# Mutating an antibody Fv against a DUF4286 protein

Our target was a DUF4286 domain-containing protein from Bacteroidota: MSEHIYNVTVVVNPVIEERWLKWMRKEHIPNVMETGLFLSFVFTQVFPEQEQDHPSYSIQYRAADLESIKLYMQMYADGLREQSSKAWGEHALAFRTVLEVLDENE

The starting Fv, numbered sequentially along each chain, was: VH: EVQLVQSGAEVKKPGSSVKVSCKASGYTFTDYRMHWVRQAPGQGLEWIGEINAKANYIKYNQKFKDRATLTVDKSTSTAYMELSSLRSEDTAVYYCARGVGGEHPGSLGVWGQGTLVTVSS VL: DIQMTQSPSSVSASVGDRVTITCKASQSVYNGLAWYQQKPGKSPKLLIYKVSNLQSGVPSRFSDSGSGTDFTLTISSLQPEDFATYFCQQSFRRPLTFGGGTKVEIK

In silico complex, binder last:
Amino acid sequence: MSEHIYNVTVVVNPVIEERWLKWMRKEHIPNVMETGLFLSFVFTQVFPEQEQDHPSYSIQYRAADLESIKLYMQMYADGLREQSSKAWGEHALAFRTVLEVLDENE
Amino acid sequence: EVQLVQSGAEVKKPGSSVKVSCKASGYTFTDYRMHWVRQAPGQGLEWIGEINAKANYIKYNQKFKDRATLTVDKSTSTAYMELSSLRSEDTAVYYCARGVGGEHPGSLGVWGQGTLVTVSS
Amino acid sequence: DIQMTQSPSSVSASVGDRVTITCKASQSVYNGLAWYQQKPGKSPKLLIYKVSNLQSGVPSRFSDSGSGTDFTLTISSLQPEDFATYFCQQSFRRPLTFGGGTKVEIK
């Protein structure tokens, strides 16, 4: 079984960016990790080639297999998405993709 | 009232297996994870694994993966932990524990009374 | 695995004393930390989870603080019923891991 990545890209309104970053670190990412369905995460800021009005961030949650991500979606994702929506509304717009790890070095 | 009631103490020989039961009441059994934790005499707590009946989800501590088996019986709201190939160092009190619901399944909110398993020749 | 180290291993204190127990994680667990109380011959009892979430029925003299790797449990005014062993536990990543425990003895 191959590892998979649950990738979340968030476009954030600059007005709430600092508060959103604190909330991500203190509450949201730890809540996702406590589900036990992910091994690790990488939280990054996206560097665009051209200047943009809204910063973008990526959170990549690594899972041991695809079934872990499916279980996350079935049991936890709706609740956690609702918490994000209530807190930030349209000021934090998320796009989600599921990736299979085909190769990596080390 | 949420309760977890475990089966009674057991004395086992090395090389045998033990199966500890944990009967749950006072909540919707399939909505929460059940964890198993052991405590050797005078020692700390060691997590064995977790199971959620609703989603056929099971996770083991790697140390126990080849010897521990977690199962549930939804019709009786009962969780089971079986440990095989027993040794003297498996002598411990074995606890079942229910997770705190919601986004906190890794925090152990309700505990059974414990089951002493003694492994001796 | 994330190792959890508690200190002190034991403390002797009087009723009314402020008692502080520390817990250190081998890597960041963010706010994924719980505290348990275990009295002799009894199962553990959850006190606080995810830092600052006090379990129902737990007295307000129990509080905790910390994030990342360094955490504390504080009993603001020790009572006779607080004689017990206390364990920290990280909930951030599997396997779940516990500290070695701190025994609190009433003088």

Every structure and outcome here was computed rather than measured, so the scores are only a model's predictions of binding.

## CDR-H2, CDR-H3 and CDR-L3

In round 1, VH N52I/Y57F/G106D scored below the starting design. VH N52 had grazed target M75, VH Y57 had rested on target L37 and L71, and the VH G106 backbone had hydrogen-bonded to target E34. The variant could not be placed reliably. An aspartate beside that glutamate might have been repelled, but the three mutations were not separated.

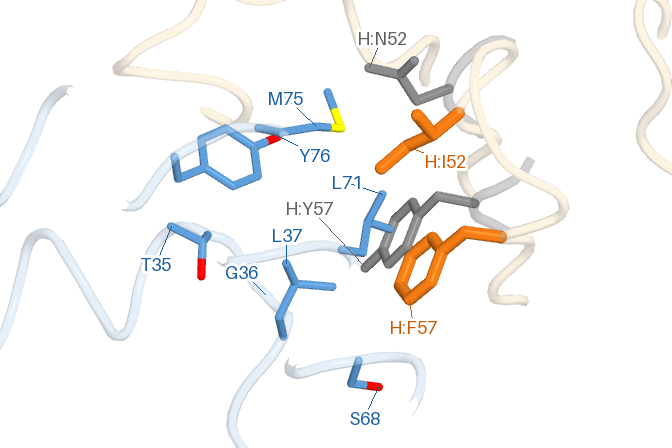
VH Y57F and N52I near target T35, L37, L71, M75 and Y76, with old side chains in gray, new ones in orange and target residues in blue. These views use one predicted model apiece and draw its polar contacts as dashes; some don't hold up in repeat predictions, and the text doesn't count them.

Round 2, VH S107P, scored far below the start. The serine had made a hydrogen bond to target E34, and with proline the model found no convincing pose. Proline has neither a hydroxyl nor a backbone NH, so it probably left that carboxylate short of a donor.

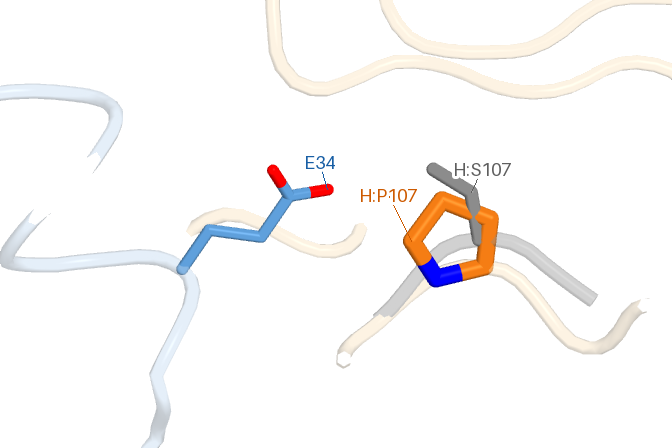
VH S107P beside target E34.

With VL R93F, round 3 also scored far below the start. The arginine had hydrogen-bonded to the backbone of target L39, and the variant had no dependable pose to inspect. Perhaps a rigid aromatic ring fitted poorly where a flexible side chain had been.

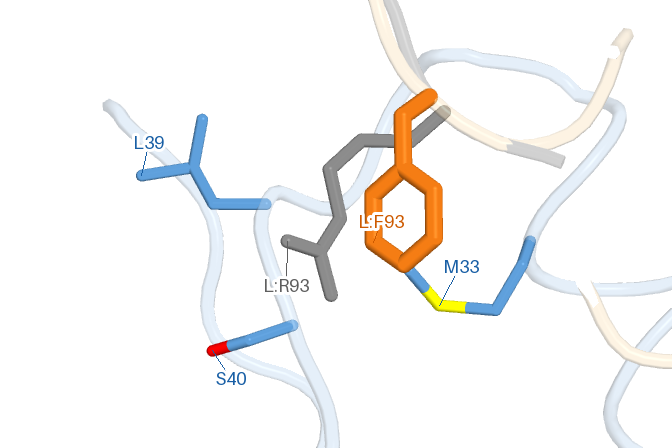
VL R93F, overlaid on the earlier design's pose, with target M33, L39 and S40.

Round 4 brought VH G102I, which scored above the start and became the running best. Glycine had only brushed target Y76, and isoleucine lightly touched both M75 and Y76. Hydrogen bonds also appeared elsewhere, from VH Y57 to the target G36 backbone and from VH H104 to target E34. The benefit may therefore have come partly from shaping the loop.

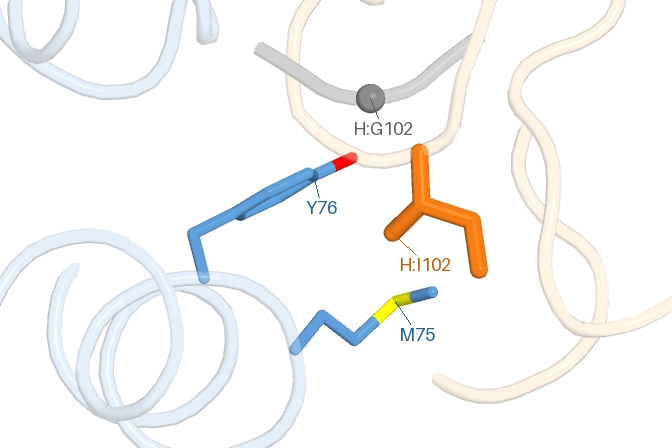
VH G102I next to target M75 and Y76.

## CDR-H3, CDR-L1 and the target's helices

In round 5, VH S107R with VL Y30E scored far below the running best. VH S107 had held target E34 through both backbone and side chain, while VL Y30 had lain against target P30 and F41. No trustworthy pose emerged. Crowding at the first site, or a charge on the nonpolar second site, could have been responsible.

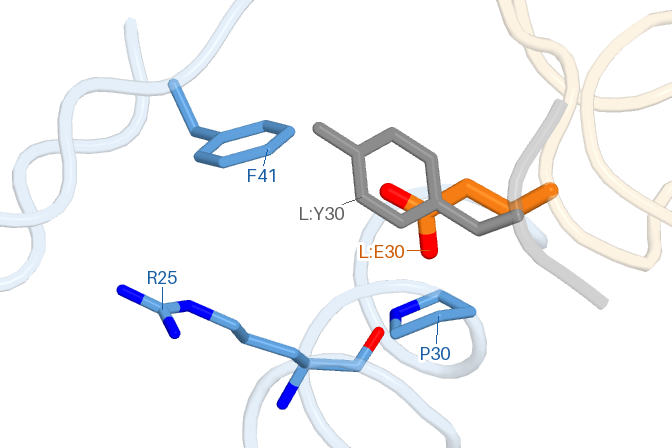
VL Y30E with target R25, P30 and F41.

Round 6, VH E103L, scored above the running best and was carried forward. By this stage the glutamate had only marginal contact with target E34 and Q83. Leucine instead settled against target Y76 and G79. A glycine in a helix leaves room for a hydrophobic neighbour, and removing a negative charge near target E34 may have helped too.

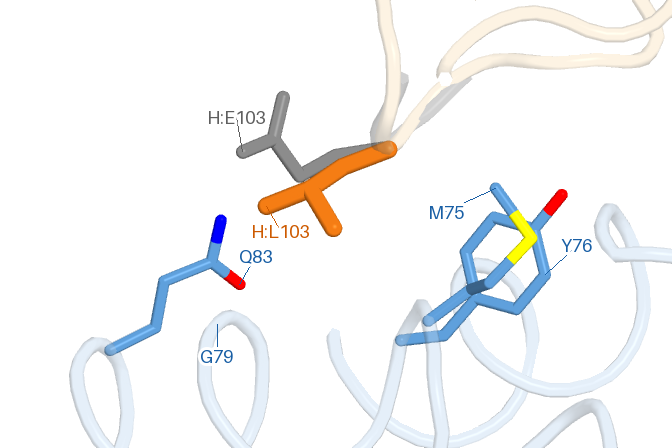
VH E103L among target M75, Y76, G79 and Q83.

VH I102L, in round 7, scored below the running best. Isoleucine had skimmed target M75 and Y76, whereas leucine reached only Y76. These side chains are isomers, so shape was the likely issue: branching next to the backbone may have restrained the loop more usefully.

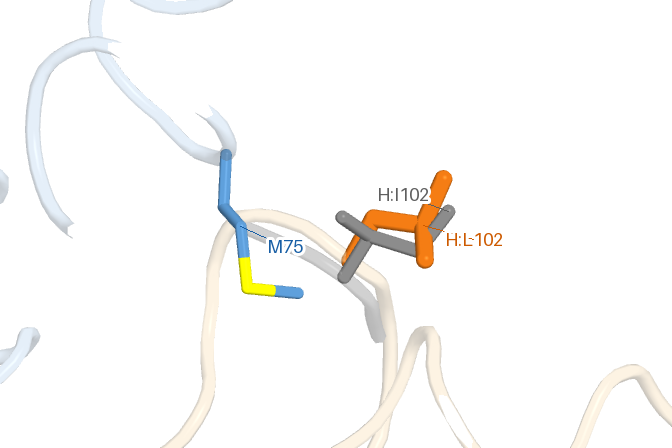
VH I102L beside target M75.

Round 8 paired VH G106I with VL N31S and scored far below the running best. At VH 106, a backbone hydrogen bond to target E34 gave way to packing. At VL 31, the shorter serine lost the hydrogen bond to the target K26 backbone. VH S107 also lost a bond to target E34, and VH K54 and A55 came away from target M75 and L71, respectively. Either mutation could have caused that wider disturbance.

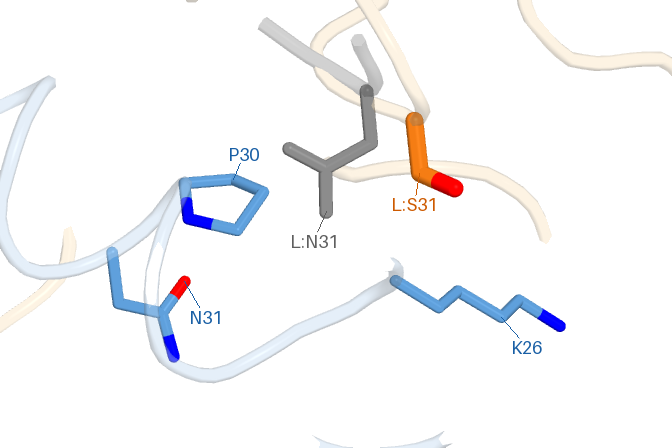
VL N31S facing target K26, P30 and N31.

## The VH periphery and CDR-L3

In round 9, VH I58K/G101S scored above the running best and replaced it. Neither position touched the target consistently, before or after. Yet VH H104 gained packing against target E34, and VL K50 gained a hydrogen bond to the target P30 backbone. The effect was presumably indirect, and we could not assign it to either mutation.

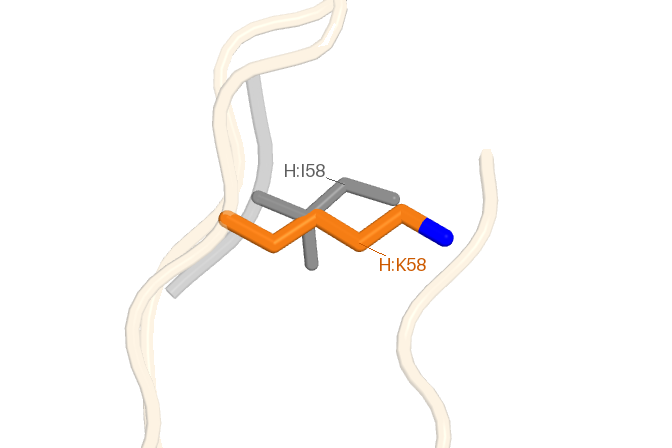
VH I58K, with no target residue near enough to be shown.

Round 10, VL F92M, scored far below the running best. Phenylalanine had covered target P30, M33 and F41, and methionine kept only the first two. VL K50 lost its new hydrogen bond, VH A55 left target L71, and VH P105 traded target E34 for Y76. The flat ring may have helped seat the whole Fv in a way that a flexible chain could not.

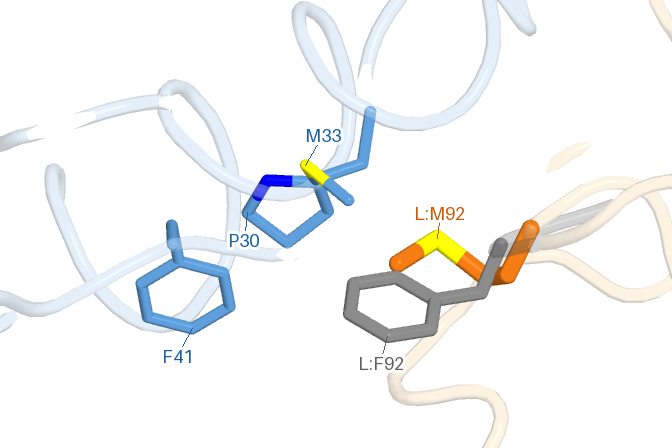
VL F92M against target P30, M33 and F41.

For round 11, VH K59G/S107G with VL R93K scored far below the running best. The new VL lysine made reasonable contacts, lying on target M33 and bonding to the L39 backbone. The glycines, however, removed two side-chain hydrogen bonds, from VH K59 to the target G36 backbone and from VH S107 to target E34. Those losses, or the added flexibility, plausibly outweighed any gain.

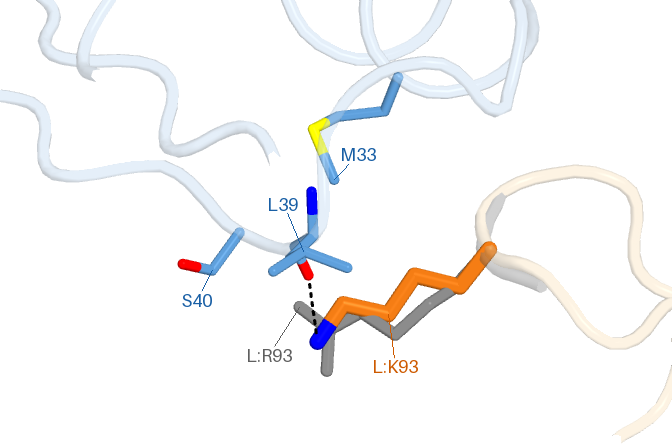
VL R93K near target M33, L39 and S40.

Round 12 combined VH H104S with VL S91A/F92Y and scored below the running best. The histidine had both bonded to and leaned on target E34, which serine hardly reached. VL A91 preserved its position's contact with that glutamate, but VL Y92 no longer met target F41. VL K50 lost contacts as well, so there were several possible causes.

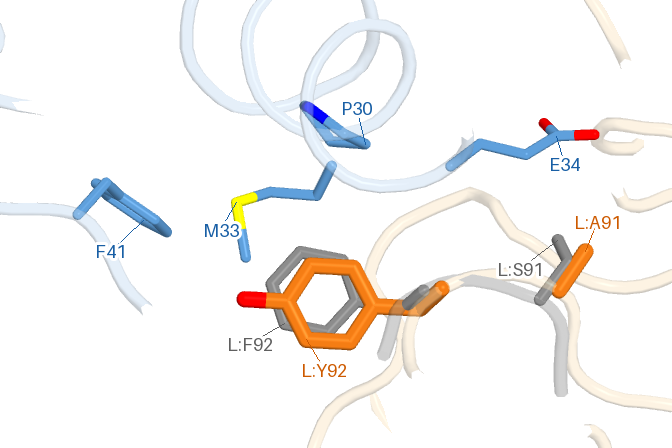
VL S91A/F92Y with target P30, M33, E34 and F41.

## Around target E34 and Y76

In round 13, VH L103K with VL R93Q scored far below the running best. Lysine gave up the leucine's packing against target Y76 and G79 for glancing contact with E34 and Q83, much like the earlier glutamate. The glutamine, meanwhile, gained a hydrogen bond to the target L39 backbone. This fitted a preference for a nonpolar residue at VH 103, although the lysine was not tested alone.

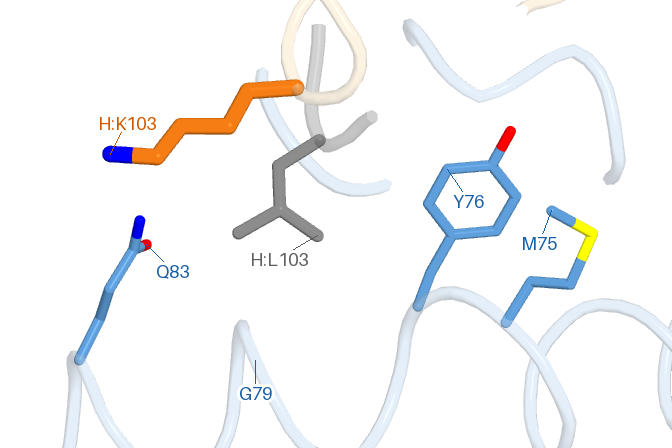
VH L103K among target M75, Y76, G79 and Q83.

Round 14, VH S107K with VL Y30K/N31R, scored far below the running best too. The original residues had bonded to target E34, covered P30 and F41, and bonded to the K26 backbone, respectively. With three long cationic side chains in their place, the pose became uncertain. A positive charge near target E34 was apparently not enough to compensate.

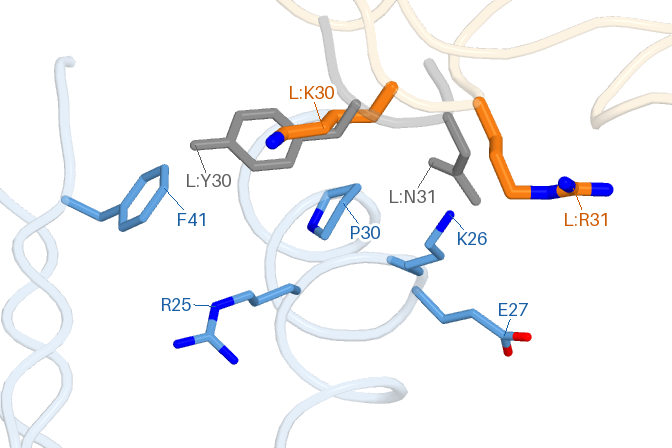
VL Y30K/N31R near target R25, K26, E27, P30 and F41.

In round 15, VH R33I scored about level with the running best and was not kept. Arginine had hydrogen-bonded to target Y76 and the T35 backbone, while isoleucine merely brushed M75 and Y76. VH P105 shifted from target T35 to Y76, and some packing elsewhere was lost. The arginine's bonds seemed dispensable, perhaps because they only just repaid the cost of burying its charge.

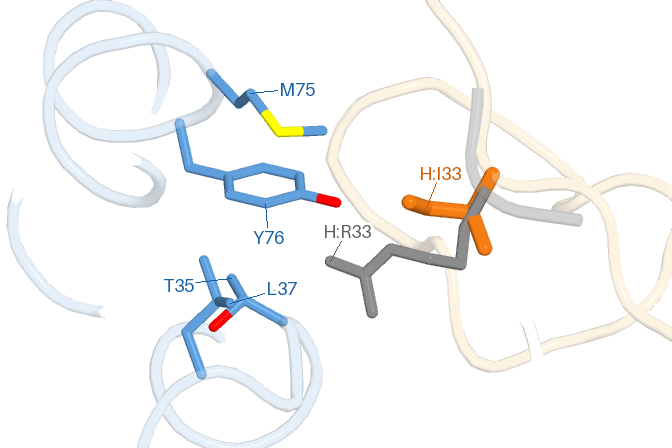
VH R33I with target T35, L37, M75 and Y76.

Round 16, VH R33I/G99A with VL R93L, scored above the running best and took its place. VH I33 again gave up the arginine's bonds, and VH 99 still made no stable target contact. VL L93 lightly touched target M33, F38 and L39, where arginine had grazed M33, L39 and S40. Elsewhere VH A55, L103 and P105 gained packing on target M75, Q83 and Y76, respectively, while CDR-H2 lost other contacts. Since R33I alone had been neutral, the gain probably needed one or both companions, but the contacts did not clearly explain it.

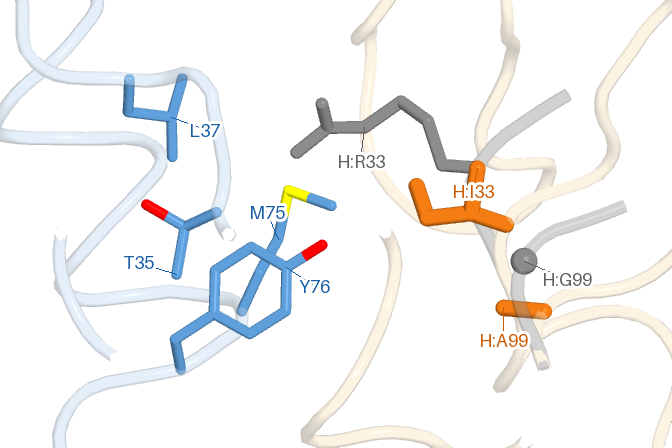
VH R33I/G99A with target T35, L37, M75 and Y76.

## The whole interface

That variant was the best overall, with predicted binding far above the start. It carried VH R33I/I58K/G99A/G101S/G102I/E103L and VL R93L.

Its sequence was: VH: EVQLVQSGAEVKKPGSSVKVSCKASGYTFTDYIMHWVRQAPGQGLEWIGEINAKANYKKYNQKFKDRATLTVDKSTSTAYMELSSLRSEDTAVYYCARAVSILHPGSLGVWGQGTLVTVSS VL: DIQMTQSPSSVSASVGDRVTITCKASQSVYNGLAWYQQKPGKSPKLLIYKVSNLQSGVPSRFSDSGSGTDFTLTISSLQPEDFATYFCQQSFLRPLTFGGGTKVEIK

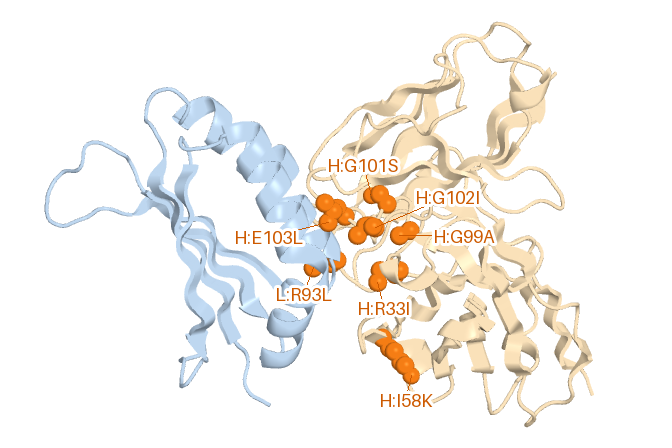
The final complex, with the target in pale blue, the Fv in pale orange and side chains that differ from the start as orange spheres.

So what did this target want? The predictions favored surrounding target E34, with a salt bridge from VL K50 and hydrogen bonds from VH H104, the VH G106 backbone and VL R94. They also favored keeping a small donor, serine, at VH 107.

On either side, they favored well-shaped hydrophobic contacts. Aromatic VL Y30 and F92 served the patch of target P30, M33 and F41. VH Y57 covered target L37, L71 and M75, leucine at VH 103 lay along the helix at target G79, and isoleucine was preferred at VH 102. VL N31 and VH K59 added hydrogen bonds to the target's backbone.

The predictions argued against proline at VH 107, methionine at VL 92, phenylalanine at VL 93 and charge at VH 103. Less certainly, because these came only in combinations, they disfavored bulk at VH 106 or 107 and a charge in place of the ring at VL 30.